The surface covered by this nanobody ran along a helix of a YgiT-type zinc finger protein from Cytophagales, where glutamates lay among aliphatic side chains, and extended to a C-terminal stretch bearing two tryptophans. All structures and binding outcomes here came from prediction, not measurement.

Target: MSTCSSGKRSYNNDAIAVEALIEAHVQFDYGKRSGPVAVYQCDECGQFHLTSRGSMNPKLEQYLRDGTMEKLRNASRWSAKWK

Starting binder, numbered sequentially rather than by an antibody scheme: QVQLVESGGGPVEAGGSLRLSCAASGRTSSILSLAWFRQAPGKEREFLSVLSRLINEISIADSVKGRFTMSRDPAKITVYLQMNGLKPEDTAVYYCAARTKFTLIASERPEAYNDWGQGTQVTVSS

The two are predicted to dock like this:
Amino acid sequence: MSTCSSGKRSYNNDAIAVEALIEAHVQFDYGKRSGPVAVYQCDECGQFHLTSRGSMNPKLEQYLRDGTMEKLRNASRWSAKWK
Amino acid sequence: QVQLVESGGGPVEAGGSLRLSCAASGRTSSILSLAWFRQAPGKEREFLSVLSRLINEISIADSVKGRFTMSRDPAKITVYLQMNGLKPEDTAVYYCAARTKFTLIASERPEAYNDWGQGTQVTVSS
């Protein structure tokens, strides 16, 4: 896992990057500020990065829309059942 | 604090299959992710797969995609690693790990995990 020349954190695959995107929003409420909104695969390094540009990731959008993000932010841990 | 117990390891011939199990107990409601790692002698722990409750998805490392799959028991906090087409290079101690805290450390990194099982040895003979 080498650092990309872009200086961004790198993730080996899409799902791990999406998890990092969601966790960033759990830790910080960006509001109107420019926060990360999506994941992309880097043409230079082949790994995945977060970006504040482009269309919002569908999982992030869903969590913001349906109140899941608010629940995650309001709890140090949530007790979601295994499915 | 979560206790993790792996089982299902052992000797197997090349081309064979094994299914590893990881049973979680203790404060299991706090689990954000359960992951499989392995460590061969003289090497660093290698990420294999993770089930994330945060995003409700399983991720598999590219190096084993197509041969290994991860699944969960819908009734209890148990995850499995199905390993097919085993090769001598898969010989390692296989670990289950749990993450119970928001750390901003990527789930493919061992440092993201705060509870680890004892490991189970998988030995693939040629």

Each candidate was made from the working design, the best binder so far.

Carrying Ile31→Leu in CDR1 and Arg99→Lys in CDR3, the first candidate was predicted to bind about as well as the start, which was retained. Leu31 only grazed target Trp82, where isoleucine had packed. Arg99 had formed salt bridges to target Glu19 and Glu23, whereas lysine reached only Glu23. New framework contacts with target Trp82 may have compensated.

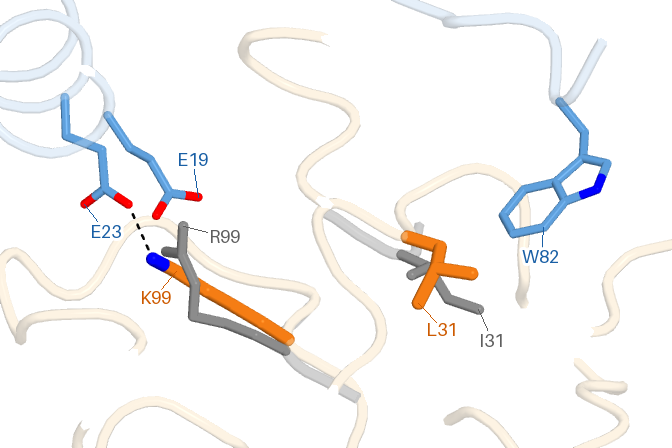
Arg99→Lys and Ile31→Leu, with old side chains gray, new ones orange, and target Glu19, Glu23 and Trp82 blue. Dashes in these pictures mark polar contacts in a single prediction; the text goes by what most predictions agree on, which may be fewer bonds.

Introduced together, Leu34→His in CDR1 and Ser59→Arg in CDR2 severely compromised the predicted affinity. Histidine lost leucine's packing against target Trp82, arginine lay against target Asn13 without serine's hydrogen bond, and the binder shifted. Added polarity at the first site or bulk at the second could have been responsible.

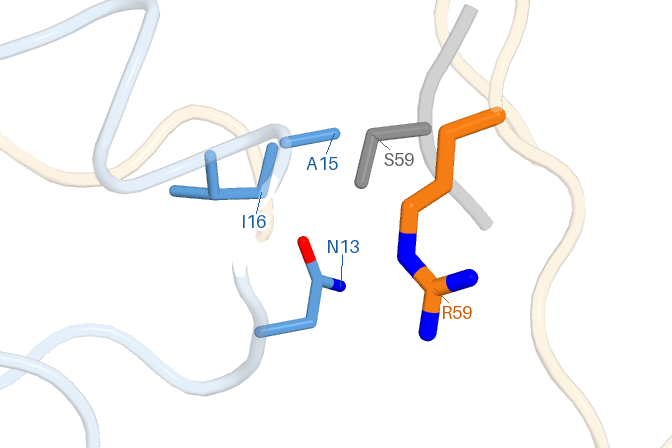
Ser59→Arg beside target Asn13, Ala15 and Ile16.

In the variant with Ser30→Arg in CDR1 and Arg53→Phe in CDR2, the modelled hold was stronger. Ser30 had lacked a steady partner, but arginine hydrogen-bonded to the target backbone at Ala75 and Trp78. Phe53 gave up a hydrogen bond to target Ala80 and spread across Trp78, Ala80, Lys81 and Trp82, suggesting that an aromatic ring suited this tryptophan-rich stretch. Both mutations entered the working design.

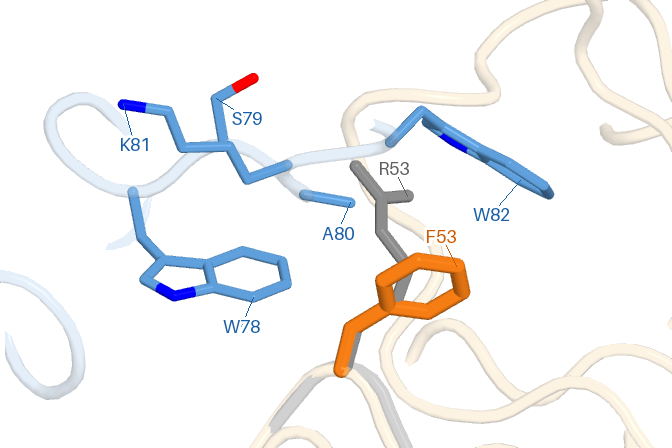
Arg53→Phe beside target Trp78 through Trp82.

The Arg30→Ile, Phe53→Pro mutant looked like a long step backward in the prediction. It could not be placed reliably on the target, so its contacts were unknown. Isoleucine could not have made arginine's side-chain hydrogen bonds, and proline removed the aromatic ring while possibly distorting CDR2.

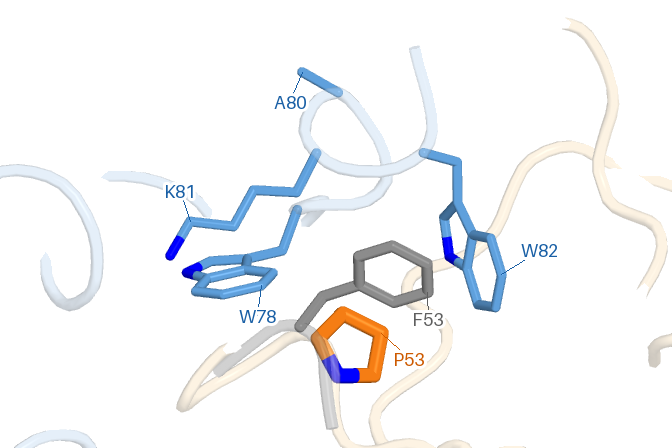
Phe53→Pro with target Trp78, Ala80, Lys81 and Trp82.

With Ile31→Thr and the CDR2 mutation Leu54→Phe, the binder was expected to be stronger. Thr31 packed against target Trp82, which isoleucine had by now only brushed, and binder Ala24 and Thr28 joined it there. Phe54 kept leucine's contacts with target Glu19, Ile22 and Tyr63 but exchanged Leu72 for Trp78, perhaps tying the helix and the C-terminal stretch together. Both mutations were carried forward.

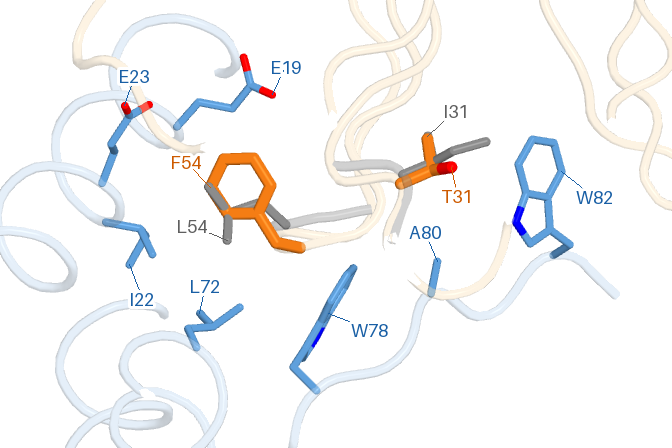
Leu54→Phe and Ile31→Thr near target Glu19, Ile22, Leu72, Trp78 and Trp82.

Ser52→His in CDR2 and Phe102→Arg in CDR3 gave a greatly reduced predicted affinity, with no dependable binding geometry. Ser52 had hydrogen-bonded to target Glu19, and Phe102 had covered target Glu23, Val26, Gln27 and Leu72. Histidine may have crowded a small polar site, and arginine may have suited the partly hydrophobic patch poorly.

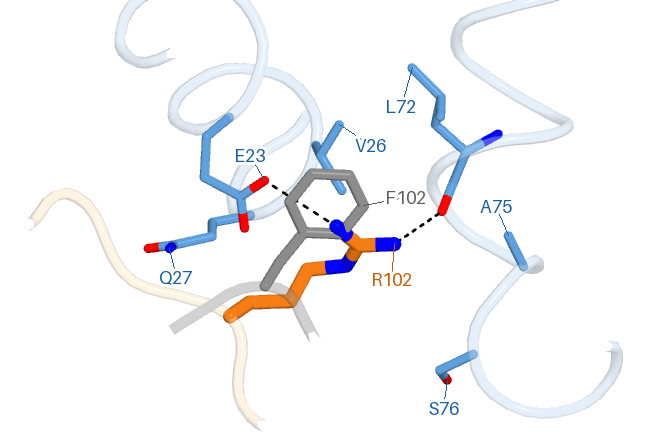
Phe102→Arg with target Glu23, Val26, Gln27 and Leu72.

In the Phe54→His, Arg99→Pro variant, the computed hold was far weaker, and no trustworthy complex emerged. Proline could not replace the salt bridges to target Glu19 and Glu23, while histidine offered a more polar ring where phenylalanine had met target Ile22 and Trp78. Either loss might have sufficed.

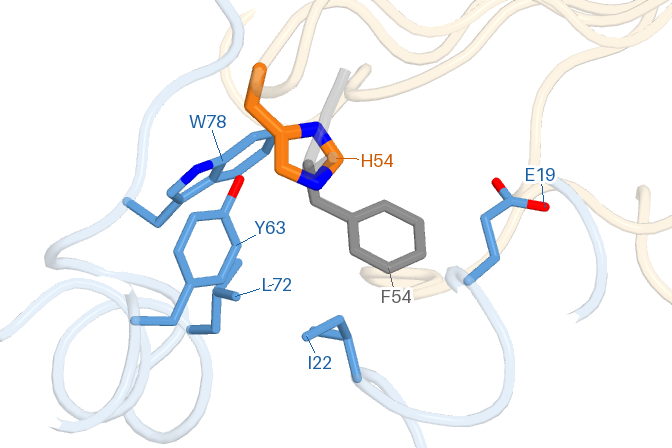
Phe54→His, laid onto the working design's pose, with target Glu19, Ile22 and Trp78.

The Arg30→Phe, Phe54→Leu candidate looked like a step backward in predicted binding. Phe30 packed against target Trp78 and Ser79, where arginine's contact had become marginal. However, the restored Leu54 left target Trp78 for Glu23 and Leu72, and binder Ala24 and Thr28 released target Trp82. These losses apparently outweighed the new packing.

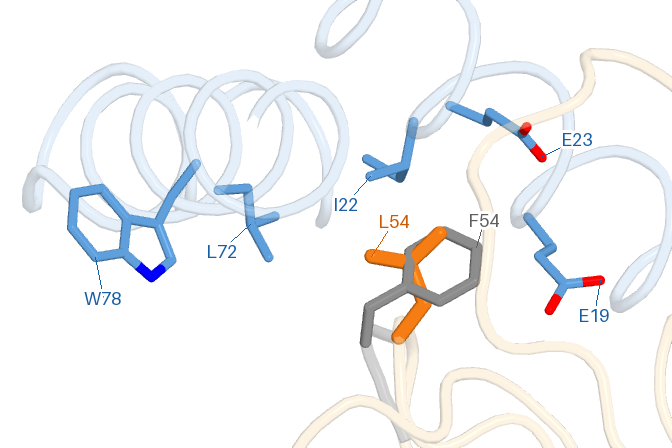
Phe54→Leu among target Ile22, Glu23, Leu72 and Trp78.

Carrying Phe53→Ala and Phe54→Ser, the binder was predicted to be much weaker. Of the broad patch under Phe53, alanine retained only target Trp82. Serine hydrogen-bonded to target Glu23 but abandoned Ile22 and Trp78, and the binder moved. A new polar contact seemed poor payment for two aromatic rings.

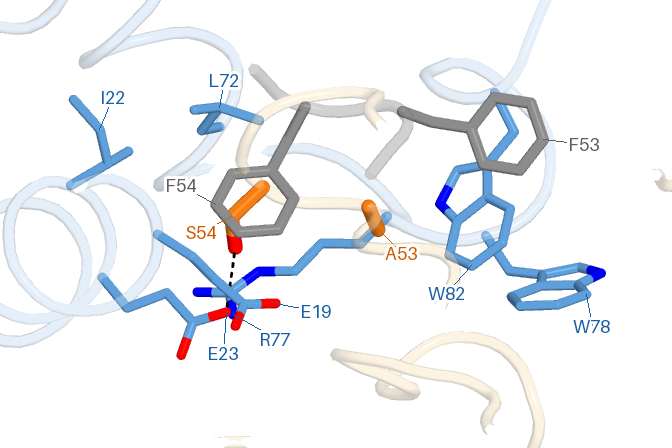
Phe54→Ser and Phe53→Ala near target Ile22, Glu23, Trp78 and Trp82.

Introducing Arg30→Ser and Thr31→Ile, both returns to starting residues, sharply lowered the modelled affinity. Each merely brushed target Trp78, and target Trp82 lost its contacts with binder positions 24, 28 and 31. Since both CDR2 phenylalanines remained, at least one of the earlier CDR1 mutations evidently mattered in its own right.

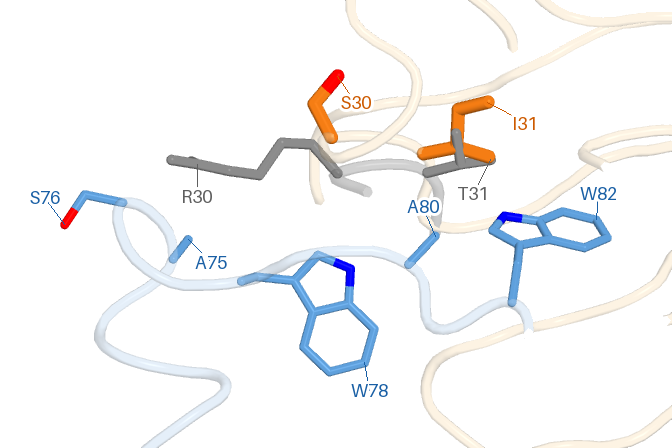
Thr31→Ile and Arg30→Ser near target Ala75, Trp78 and Trp82.

In the variant with Val50→Ile in CDR2 and Leu104→Gly in CDR3, the predicted hold was stronger. Isoleucine's extra carbon apparently closed a gap to target Ile16, which valine had scarcely reached. Glycine gave up packing against target Glu23 and Gln27 and a hydrogen bond to Arg9, but kept the backbone hydrogen bond to Glu23. Binder Phe54 and Ile55 also gained packing on target Leu72 and Ala15, respectively. This became the working design.

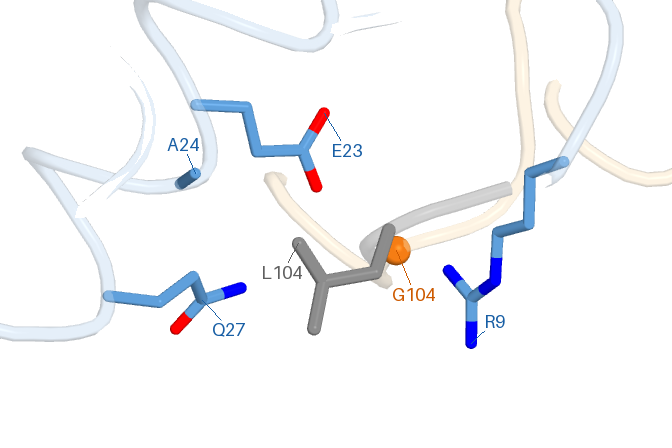
Leu104→Gly beside target Arg9, Glu23, Ala24 and Gln27.

The CDR1 mutant Leu32→Ile, Ser33→Gln looked like a major setback in the prediction. Isoleucine largely lost leucine's packing against target Trp78. Glutamine preserved serine's hydrogen bond to target Glu19, but its length may have displaced CDR2, which lost packing on target Ala15, Ile16 and Val18.

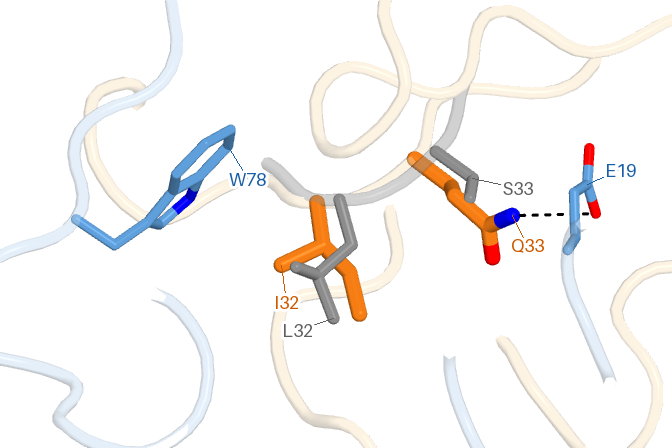
Leu32→Ile and Ser33→Gln with target Glu19 and Trp78.

Bearing Ser29→Asp and Leu32→Val in CDR1, the binder was expected to be weaker. Local contacts did not explain this: position 29 kept its backbone hydrogen bond to target Ala80, and valine still met target Trp78. Farther away, binder Ile55 and Glu57 lost their packing on target Ala15.

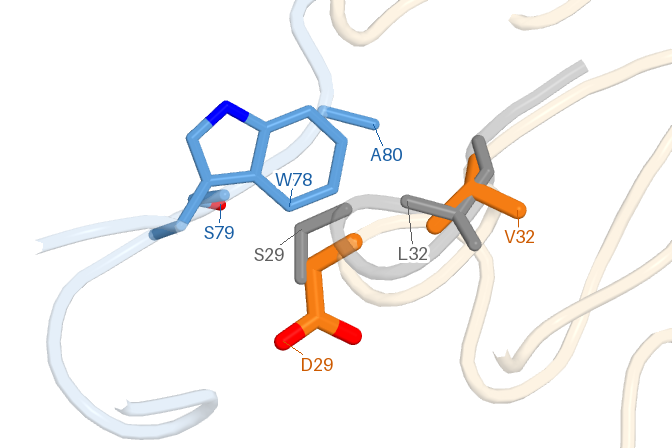
Ser29→Asp and Leu32→Val beside target Trp78, Ser79 and Ala80.

Leu34→Glu, introduced with Asn56→Lys in CDR2, gave a badly compromised computed affinity. Position 56 only skimmed target Lys59 and Tyr63, before and after. Glutamate lost leucine's contact with target Trp82, as did binder Ala24 and Thr31. Like the earlier histidine, it suggested that position 34 needed a nonpolar side chain.

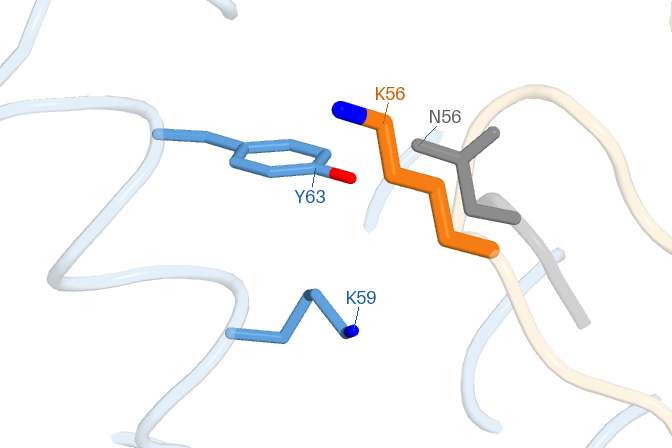
Asn56→Lys near target Lys59 and Tyr63.

In the Phe53→Ala, Thr103→Tyr variant, the modelled hold was much weaker, and the binder's placement was uncertain. Alanine again removed the ring that had met both target tryptophans. Thr103 in CDR3 had bonded to target Glu23 through its backbone, so tyrosine's part remained unclear.

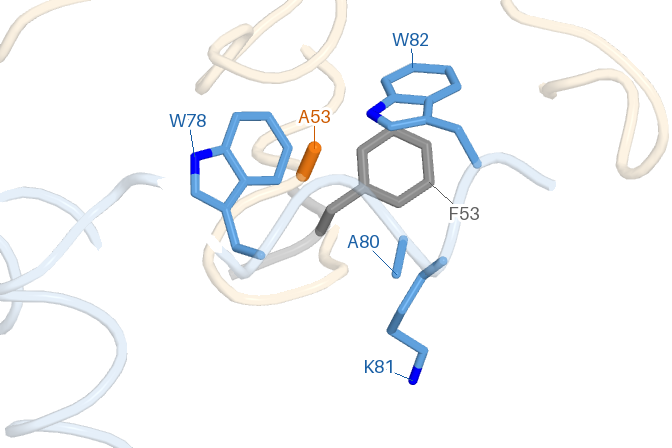
Phe53→Ala with target Trp78, Ala80, Lys81 and Trp82.

The Thr31→Asp, Phe53→Ser mutant looked far poorer in predicted binding. Both old residues had packed against target Trp82, but neither replacement kept a steady contact, and the binder shifted. A carboxylate and a small hydroxyl group were presumably poor partners for the indole ring.

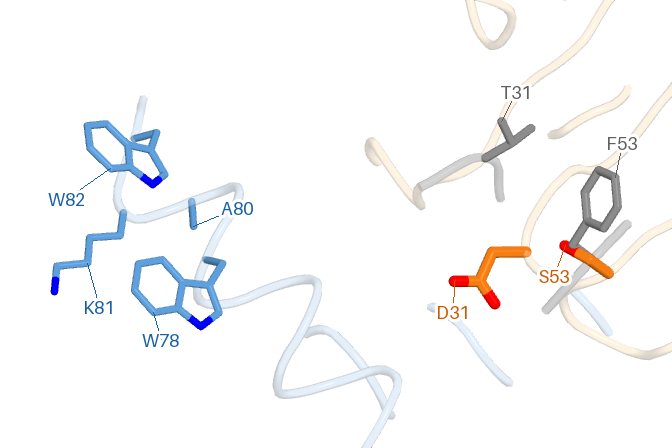
Phe53→Ser and Thr31→Asp with target Trp78 and Trp82.

Carrying Phe53→Val and Arg99→Asp, the binder was predicted to be far weaker and found no convincing position. Valine lacked phenylalanine's flat face and reach, and aspartate would probably have repelled target Glu19 and Glu23, arginine's former partners.

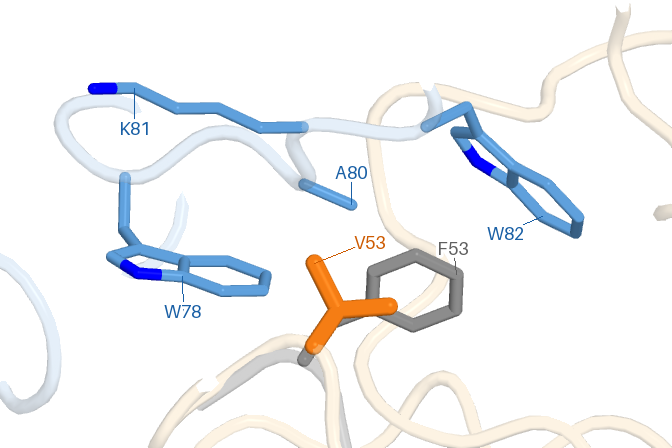
Phe53→Val, laid onto the working design's pose, with target Trp78 and Trp82.

Introduced into CDR3, Arg99→Tyr and Ile105→Leu greatly diminished the expected affinity and left no reliable complex to inspect. Ile105 had hardly touched target Glu23, so losing arginine's salt bridges was the likelier cause, though the two were not separated.

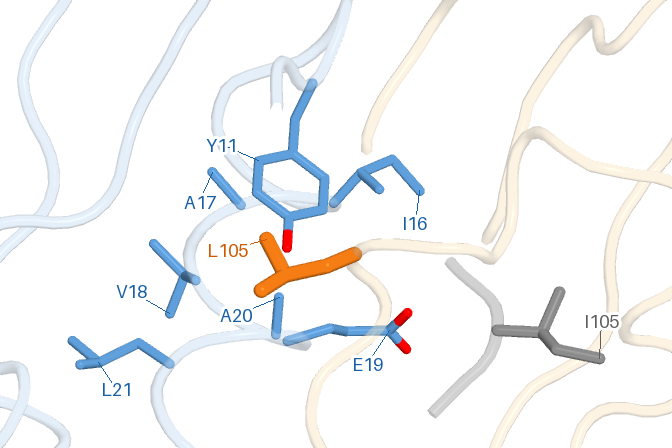
Ile105→Leu, laid onto the working design's pose, with target Tyr11 and Ile16 through Leu21.

The best design overall combined Ser30→Arg, Ile31→Thr, Val50→Ile, Arg53→Phe, Leu54→Phe and Leu104→Gly. It was predicted to bind far better than the start, with a confidently modelled interface.

Final binder: QVQLVESGGGPVEAGGSLRLSCAASGRTSRTLSLAWFRQAPGKEREFLSILSFFINEISIADSVKGRFTMSRDPAKITVYLQMNGLKPEDTAVYYCAARTKFTGIASERPEAYNDWGQGTQVTVSS

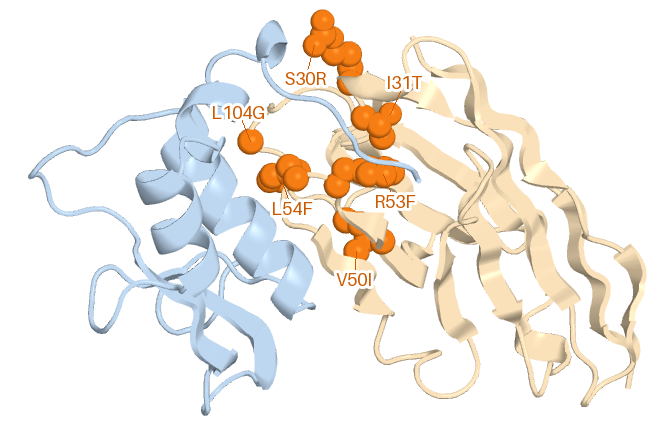
The final complex, with the target pale blue, the binder pale orange and the mutated side chains as orange spheres.

Because mutations came in pairs, preferences at single positions remained inferences. Around target Trp78 and Trp82, the predictions favored phenylalanines at binder positions 53 and 54, leucines at 32 and 34, and the pairing of Arg30 with Thr31. Against target Glu19 and Glu23, they favored a positive charge at binder position 99, where arginine reached both and lysine seemed tolerable, supported by small hydrogen-bonding serines at 33 and 52. Along the same helix, they favored hydrophobic packing from binder Ile50 and Phe102, while glycine sufficed at 104, whose backbone made the contact. They disfavored candidates that stripped the phenyl ring from 53 or 54, put polar side chains at 34, enlarged those serines, or removed the positive charge at 99.